Editing a minibinder against a bacterial cupin

Target, a bacterial cupin: MTNEAEAAGRPLPANLSRPWAIMRADDVPEAKAYITMSWVHPTQEETFWVHEHEHEYDEVLAFTGSNPEDPHDLGAEVYLDIEGERHLITTSGSVYIPAGTKHCPLGFNRVDRPFRFLAVAVSGDGHYRPESER

Starting binder, 72 residues: GLYLKVDIDGFTLEIFLFDDDDDDLLLEVYFIFDDDDDEYVYFVSKTKVKKNKYVINQFSDDDIVRVPRKKR

This is the structural model for those sequences.
């Protein structure tokens, strides 16, 4: 398990840990997806993280809060644009993004408690390839 | 189909993504919190999704499941 391997290479907001590649073909040859996890830490400032892009694989995003008494509460307000429409996310949950769907910006209006963010790239070969929008 | 299981100390993610028919996929996502040897506590989302349609699933009370852990 390697915390610094094959991170997306994108600039990170100050309140994020470096993404950890917790599933990838380099570690598990049978893997058909590439999965990263980041901790998102508290901040009172609106934070921009990911630019609009699209890619050739399906993606699943997962958000899990850290409040043991109320695990569905994310402790944050995340913004995520999909097909130009802004969505606000305040609970634990998931997002399915089909291949070819433009999505992001992604960022945080506020983060009051730490939460986990996971990105699952259903790449078919377990490797991550940055977005093709250039 | 796709089956993934990732286990991080105290947290497990399981994802199932299977073809259902020409336009549909079955997506099942489990977030599993293992705080106790006798019991797993998790929430789960089970959704039929269209292959070209995004979905945002937010956690609800119906997503929490408690499962006793069996030993052999």

The site is mostly β-strand. Binder residues 55 to 59 pair backbone to backbone with target Y96, S94 and S92, while the binder's first two strands cover a hydrophobic patch that includes target I22, I35, M37, V120 and V122. All structures and changes in binding described here are predictions, not measurements. Each design edits the reference, the best binder so far, and is compared with it.

Design 1. L17I+I56L+Q58N alters three contacts: binder L17 rests on target V122, I56 packs against target I82, H87 and V95, and Q58 hydrogen-bonds to target T91. The design is inferior by the score, and the starting binder remains the reference. No reliable bound arrangement emerges, and no one edit can be blamed.

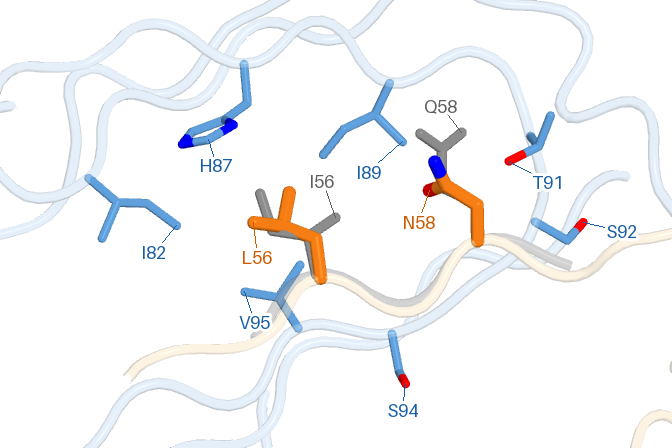
I56L+Q58N near target I82, H87, T91 and V95, with old side chains gray, new ones orange and target residues blue. Here and below, any dashes link polar atoms that lie close in one sampled model; the text counts only contacts that most of the models share.

Design 2. L27A shortens a third-strand leucine that only grazes target V60 and Y96. This is predicted to weaken binding and is dropped. The model cannot place the binder confidently, so perhaps the leucine supports the binder's own fold.

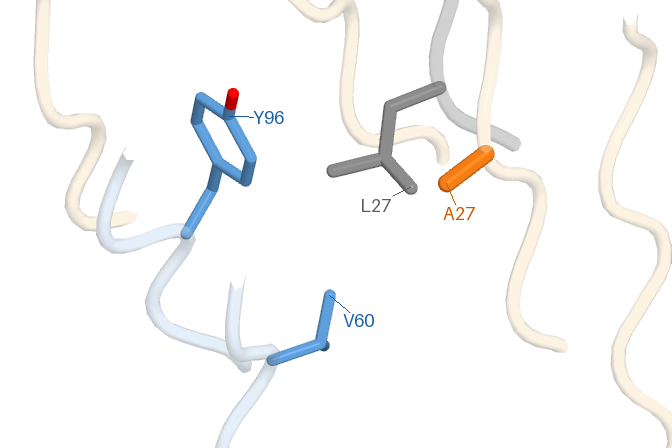
L27A with target V60 and Y96.

Design 3. In F33Y+N57H+D61K, the old F33 brushes target T64 and R116, N57 pairs its backbone with target S94, and D61 has no lasting contact. Together the edits are predicted to strengthen binding, giving a new reference. Y33 packs on target P71, K61 lies against target H72, and H57 keeps the backbone pairing. Engaging this target loop probably helps, though the credit cannot be divided.

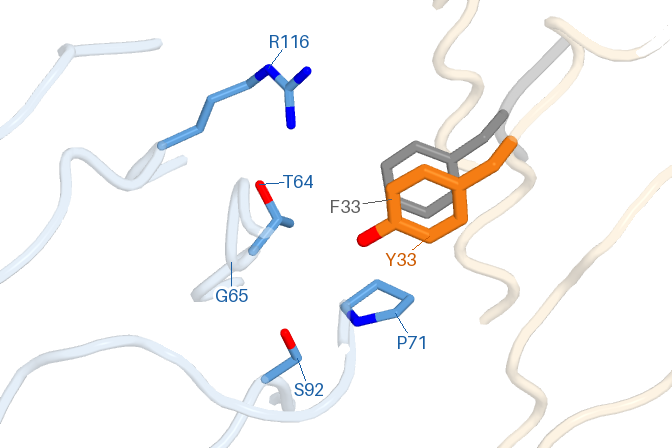
F33Y with target T64, G65, P71 and R116.

Design 4. L2F enlarges a first-strand residue lying on target K32 and V122. The score is essentially unchanged, and L2 stays. The ring touches target A33, V120 and V122, while binder L4 shifts from target A33 to V120. Contacts seem to be traded with little net gain.

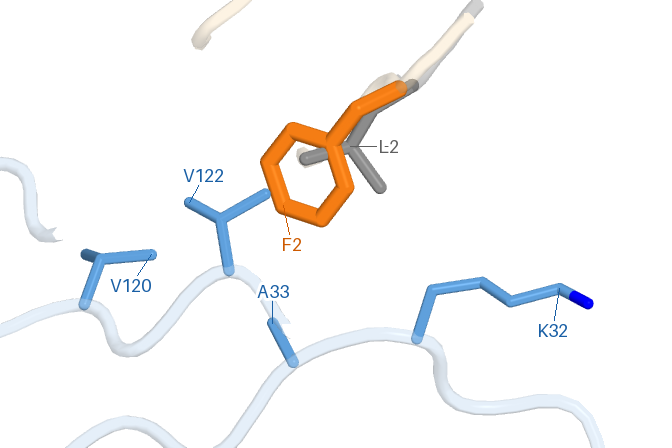
L2F with target K32, A33, V120 and V122.

Design 5. I8M+I15V+Y33L changes the binder residues packing on target M37 (I8), V60 and V120 (I15), and P71 (Y33). The combination is predicted to destabilize the complex and is discarded. M8 adds target W20 and I22, and L33 still reaches target P71, but V15 loses steady contact. The shorter valine is a plausible cause, although it is not tested alone.

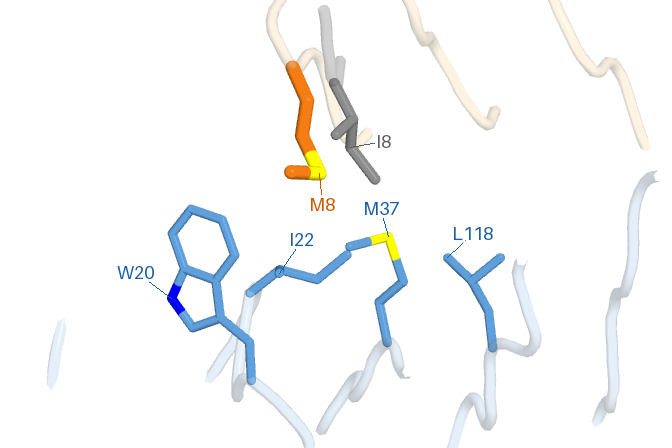
I8M with target W20, I22 and M37.

Design 6. Q58P replaces a glutamine that, in this reference, hydrogen-bonds to target T91 and the backbone of target L88, T90 and T91, and packs on target I89. The result is inferior by the score, so Q58 stays. Proline merely skims target T91, S92 and G93. It cannot donate hydrogen bonds, which likely accounts for the loss.

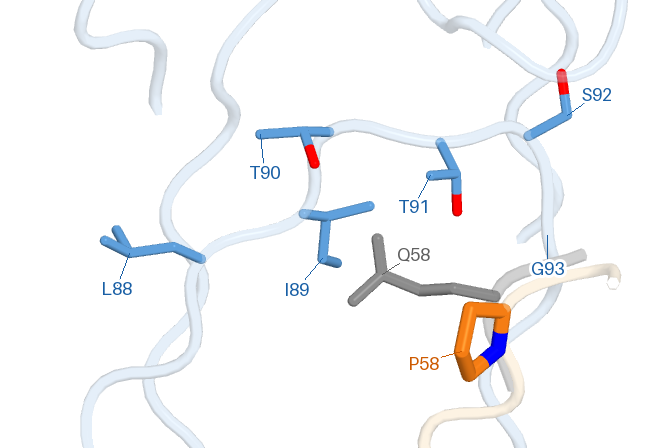
Q58P beside target residues L88 through G93.

Design 7. Q58I puts a branched hydrocarbon in place of the same glutamine and its bonds around target T91. Binding is predicted to weaken greatly, and the edit is rejected. No dependable complex is modelled. Taken with proline, this suggests that the target loop needs a polar partner, and the earlier asparagine may have been too short.

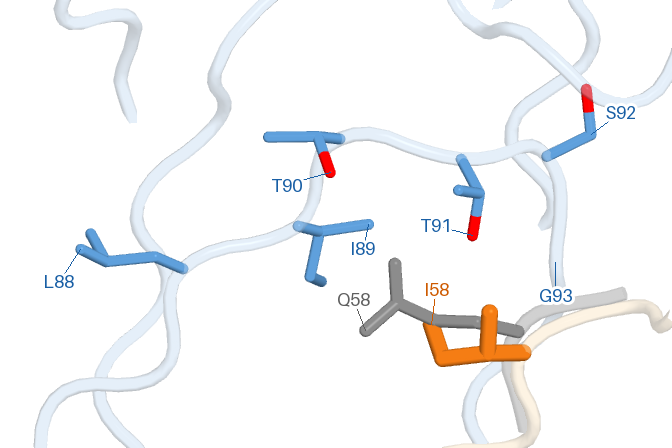
Q58I beside target residues L88 through G93.

Design 8. K51L changes a binder loop lysine that lightly touches target Y96 and P98. By the score it is far inferior, and K51 is retained. Leucine finds no steady partner, and binder L27, V29 and F31 lose contacts with target Y96, S94 and S92, respectively. The binder may settle differently, but the contacts do not explain so large a drop.

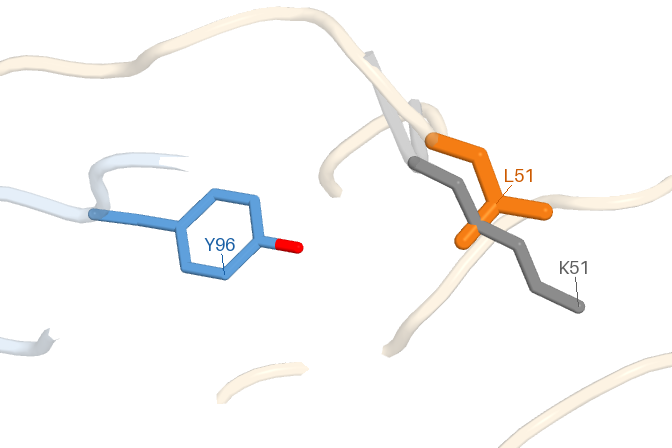
K51L with target Y96.

Design 9. Y33W enlarges the binder ring resting on target P71. The edit is predicted to destabilize the complex and is not kept. Tryptophan still packs on that proline, so the contacts offer no clear reason. Its bulk or its lack of a hydroxyl may matter.

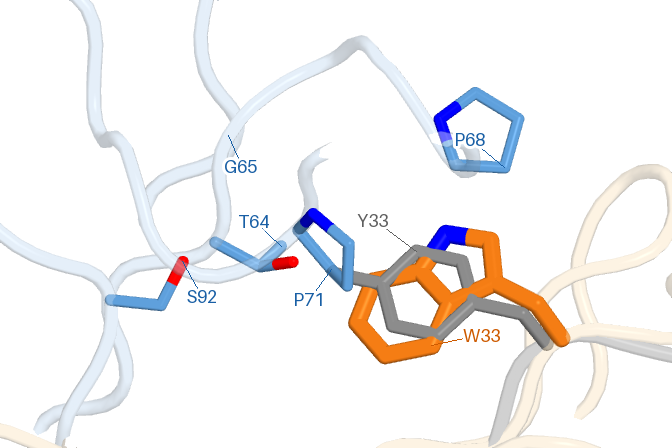
Y33W with target G65, P68 and P71.

Design 10. V29H brings a polar ring to a third-strand position that packs on target S94. The design is inferior by the score, leaving V29 in place. Histidine adds a hydrogen bond to that serine, but binder F31 loses target A62 and S92, and L27 loses target Y96. The new bond apparently does not repay the disturbed packing.

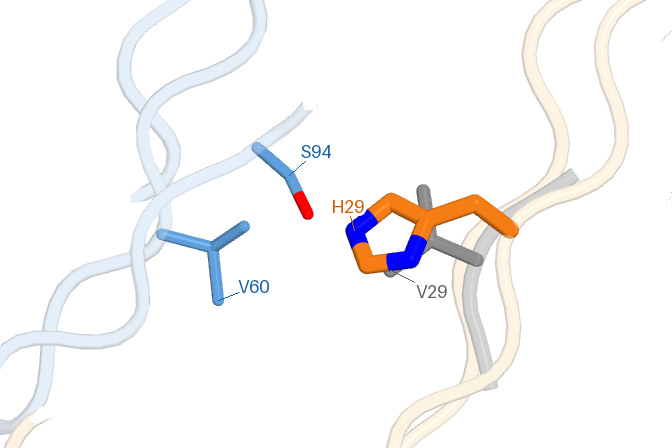
V29H with target V60 and S94.

Design 11. I15Y swaps the second-strand isoleucine touching target V60 and V120 for an aromatic residue. Weaker binding is predicted, so I15 remains. Tyrosine keeps only target V60, and several other binder contacts fall away. With valine also losing contact here, a medium-sized aliphatic side chain seems the best fit.

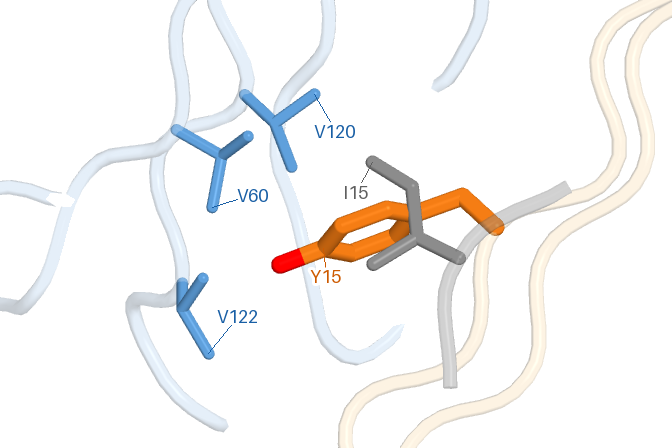
I15Y with target V60, V120 and V122.

Design 12. F59P edits a binder loop residue whose backbone hydrogen-bonds to target T91 and S92 and which packs on target S92 and G93. It is predicted to destabilize the complex and is set aside. Those contacts give way to a backbone hydrogen bond with target H72. Lacking both the aromatic ring and a backbone NH, proline probably cannot continue the strand pairing.

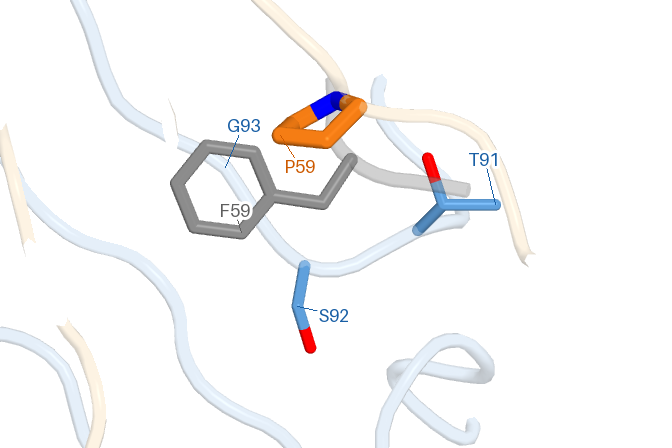
F59P with target T91, S92 and G93.

Design 13. K53R exchanges positive charges at a binder loop position just within reach of target Y96 and P98. The score is about level, and the reference stands. Arginine makes the same glancing contacts, as might be expected of a conservative edit at the rim.

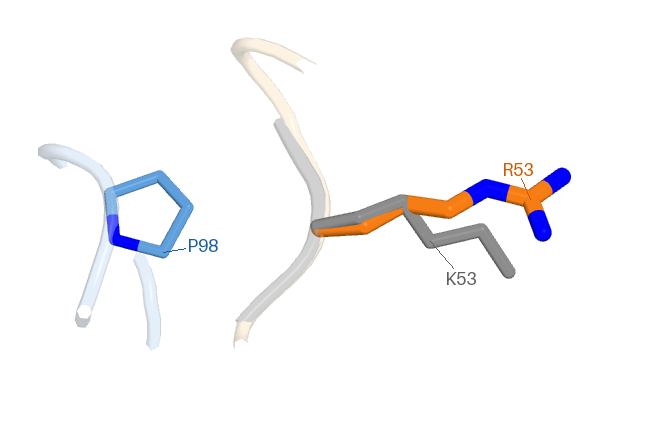
K53R with target P98.

Design 14. F43L trims a fourth-strand residue that now packs on target P71 and H72. This design is far superior by the score and becomes the reference. Leucine keeps target P71, while binder I64 gains both target P71 and H72, and L25 gains target Y96. A few contacts are lost, including the bond from binder Q58 to target L88. The smaller side chain may let the binder close more snugly around the target loop.

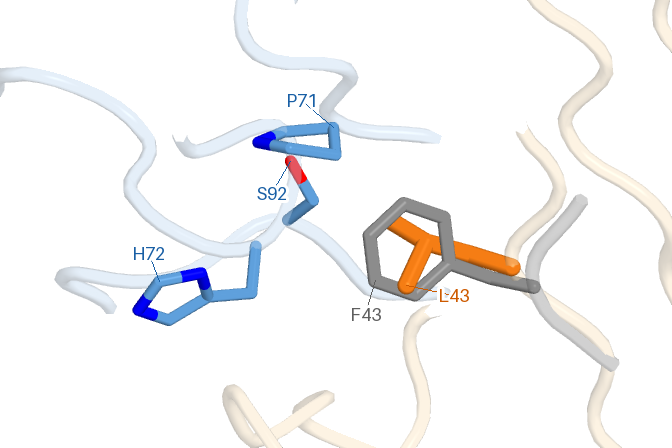
F43L with target P71, H72 and S92.

Design 15. V55F places a ring on the fifth strand, where the valine's backbone pairs with target Y96. It is predicted to stabilize the complex and is carried forward. The pairing persists, and binder K51 gains a backbone hydrogen bond to target Y96. The ring has no steady target contact of its own, so it may act by positioning the neighbouring binder loop.

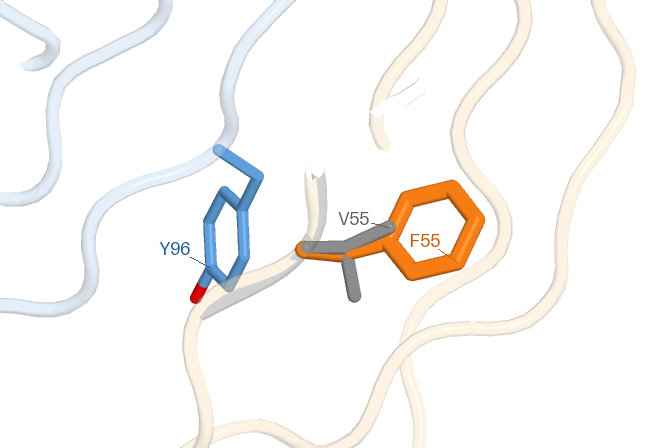
V55F with target Y96.

Design 16. R66N shortens a sixth-strand arginine that hydrogen-bonds to the backbone of target P68 and E69. The edit is predicted to weaken binding sharply, and R66 stays. Asparagine makes no lasting contact, and binder I64 loses target H72. Arginine's length and its several donor groups are probably needed to reach this acidic loop.

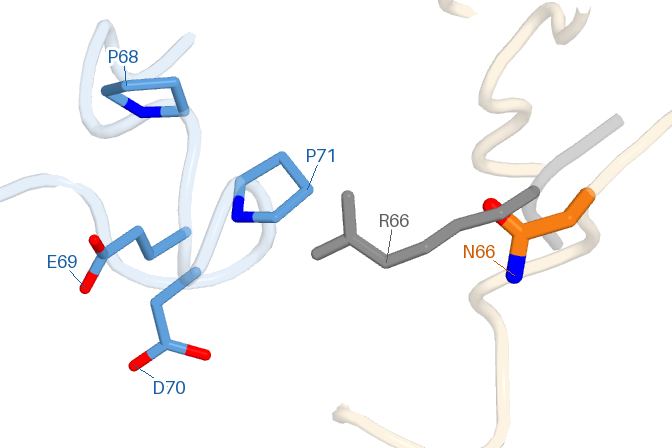
R66N with target P68, E69, D70 and P71.

Design 17. I56V removes one carbon from the binder side chain packed on target I82, H87 and V95. Predicted binding hardly changes, and I56 is kept. Valine holds target H87 and V95 but loses I82, while binder Q58 regains its bond to target L88. The pocket appears to accept either β-branched residue.

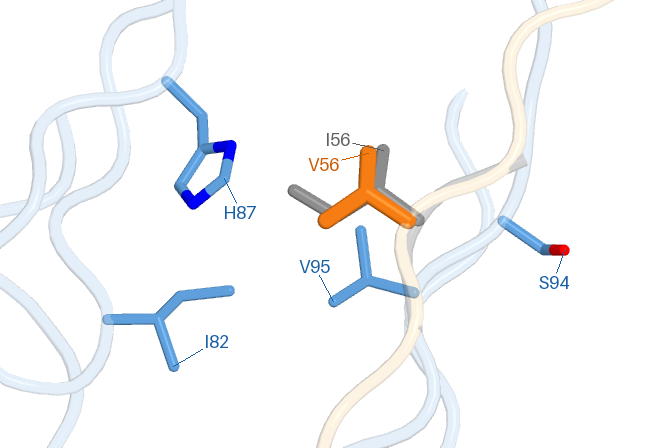
I56V with target I82, H87 and V95.

The best design overall is design 15, which carries F33Y+F43L+V55F+N57H+D61K. It is far superior to the start by the score, and its interface is modelled with confidence.

Final binder: GLYLKVDIDGFTLEIFLFDDDDDDLLLEVYFIYDDDDDEYVYLVSKTKVKKNKYFIHQFSKDDIVRVPRKKR

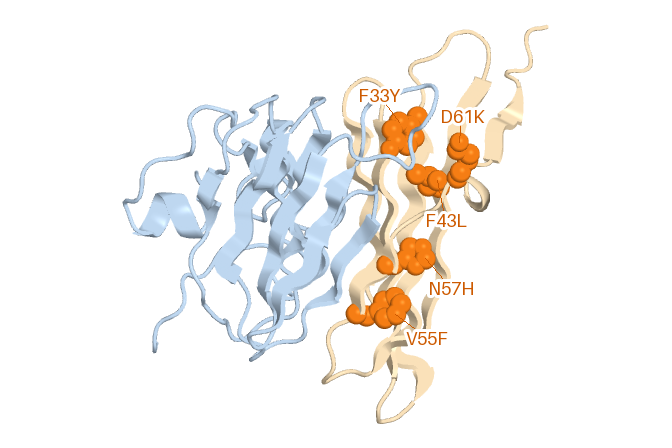
The whole final complex, with the target pale blue, the binder pale orange and side chains that differ from the start as orange spheres.

Against this target, the predictions favor a binder that pairs residues 55, 57 and 59 with the backbone of target Y96, S94 and S92. Along that stretch they favor phenylalanine at 55 and 59, isoleucine or valine at 56, and glutamine at 58 to hydrogen-bond with target T91. For the target loop from P68 to H72, they favor tyrosine at binder 33, whose final model adds a hydrogen bond to the target G65 backbone, leucine rather than phenylalanine at 43, and a long arginine at 66. H57 and K61 belong to the favored set but are never tested alone.

On the hydrophobic patch, the predictions favor nonpolar side chains at binder 2, 4, 6 and 8, with room for a ring at 2, and isoleucine at 15. They argue against proline at 58 or 59, isoleucine at 58, and larger rings at 15, 29 or 33. They also favor keeping binder L27 and K51, which matter more than their light contacts suggest.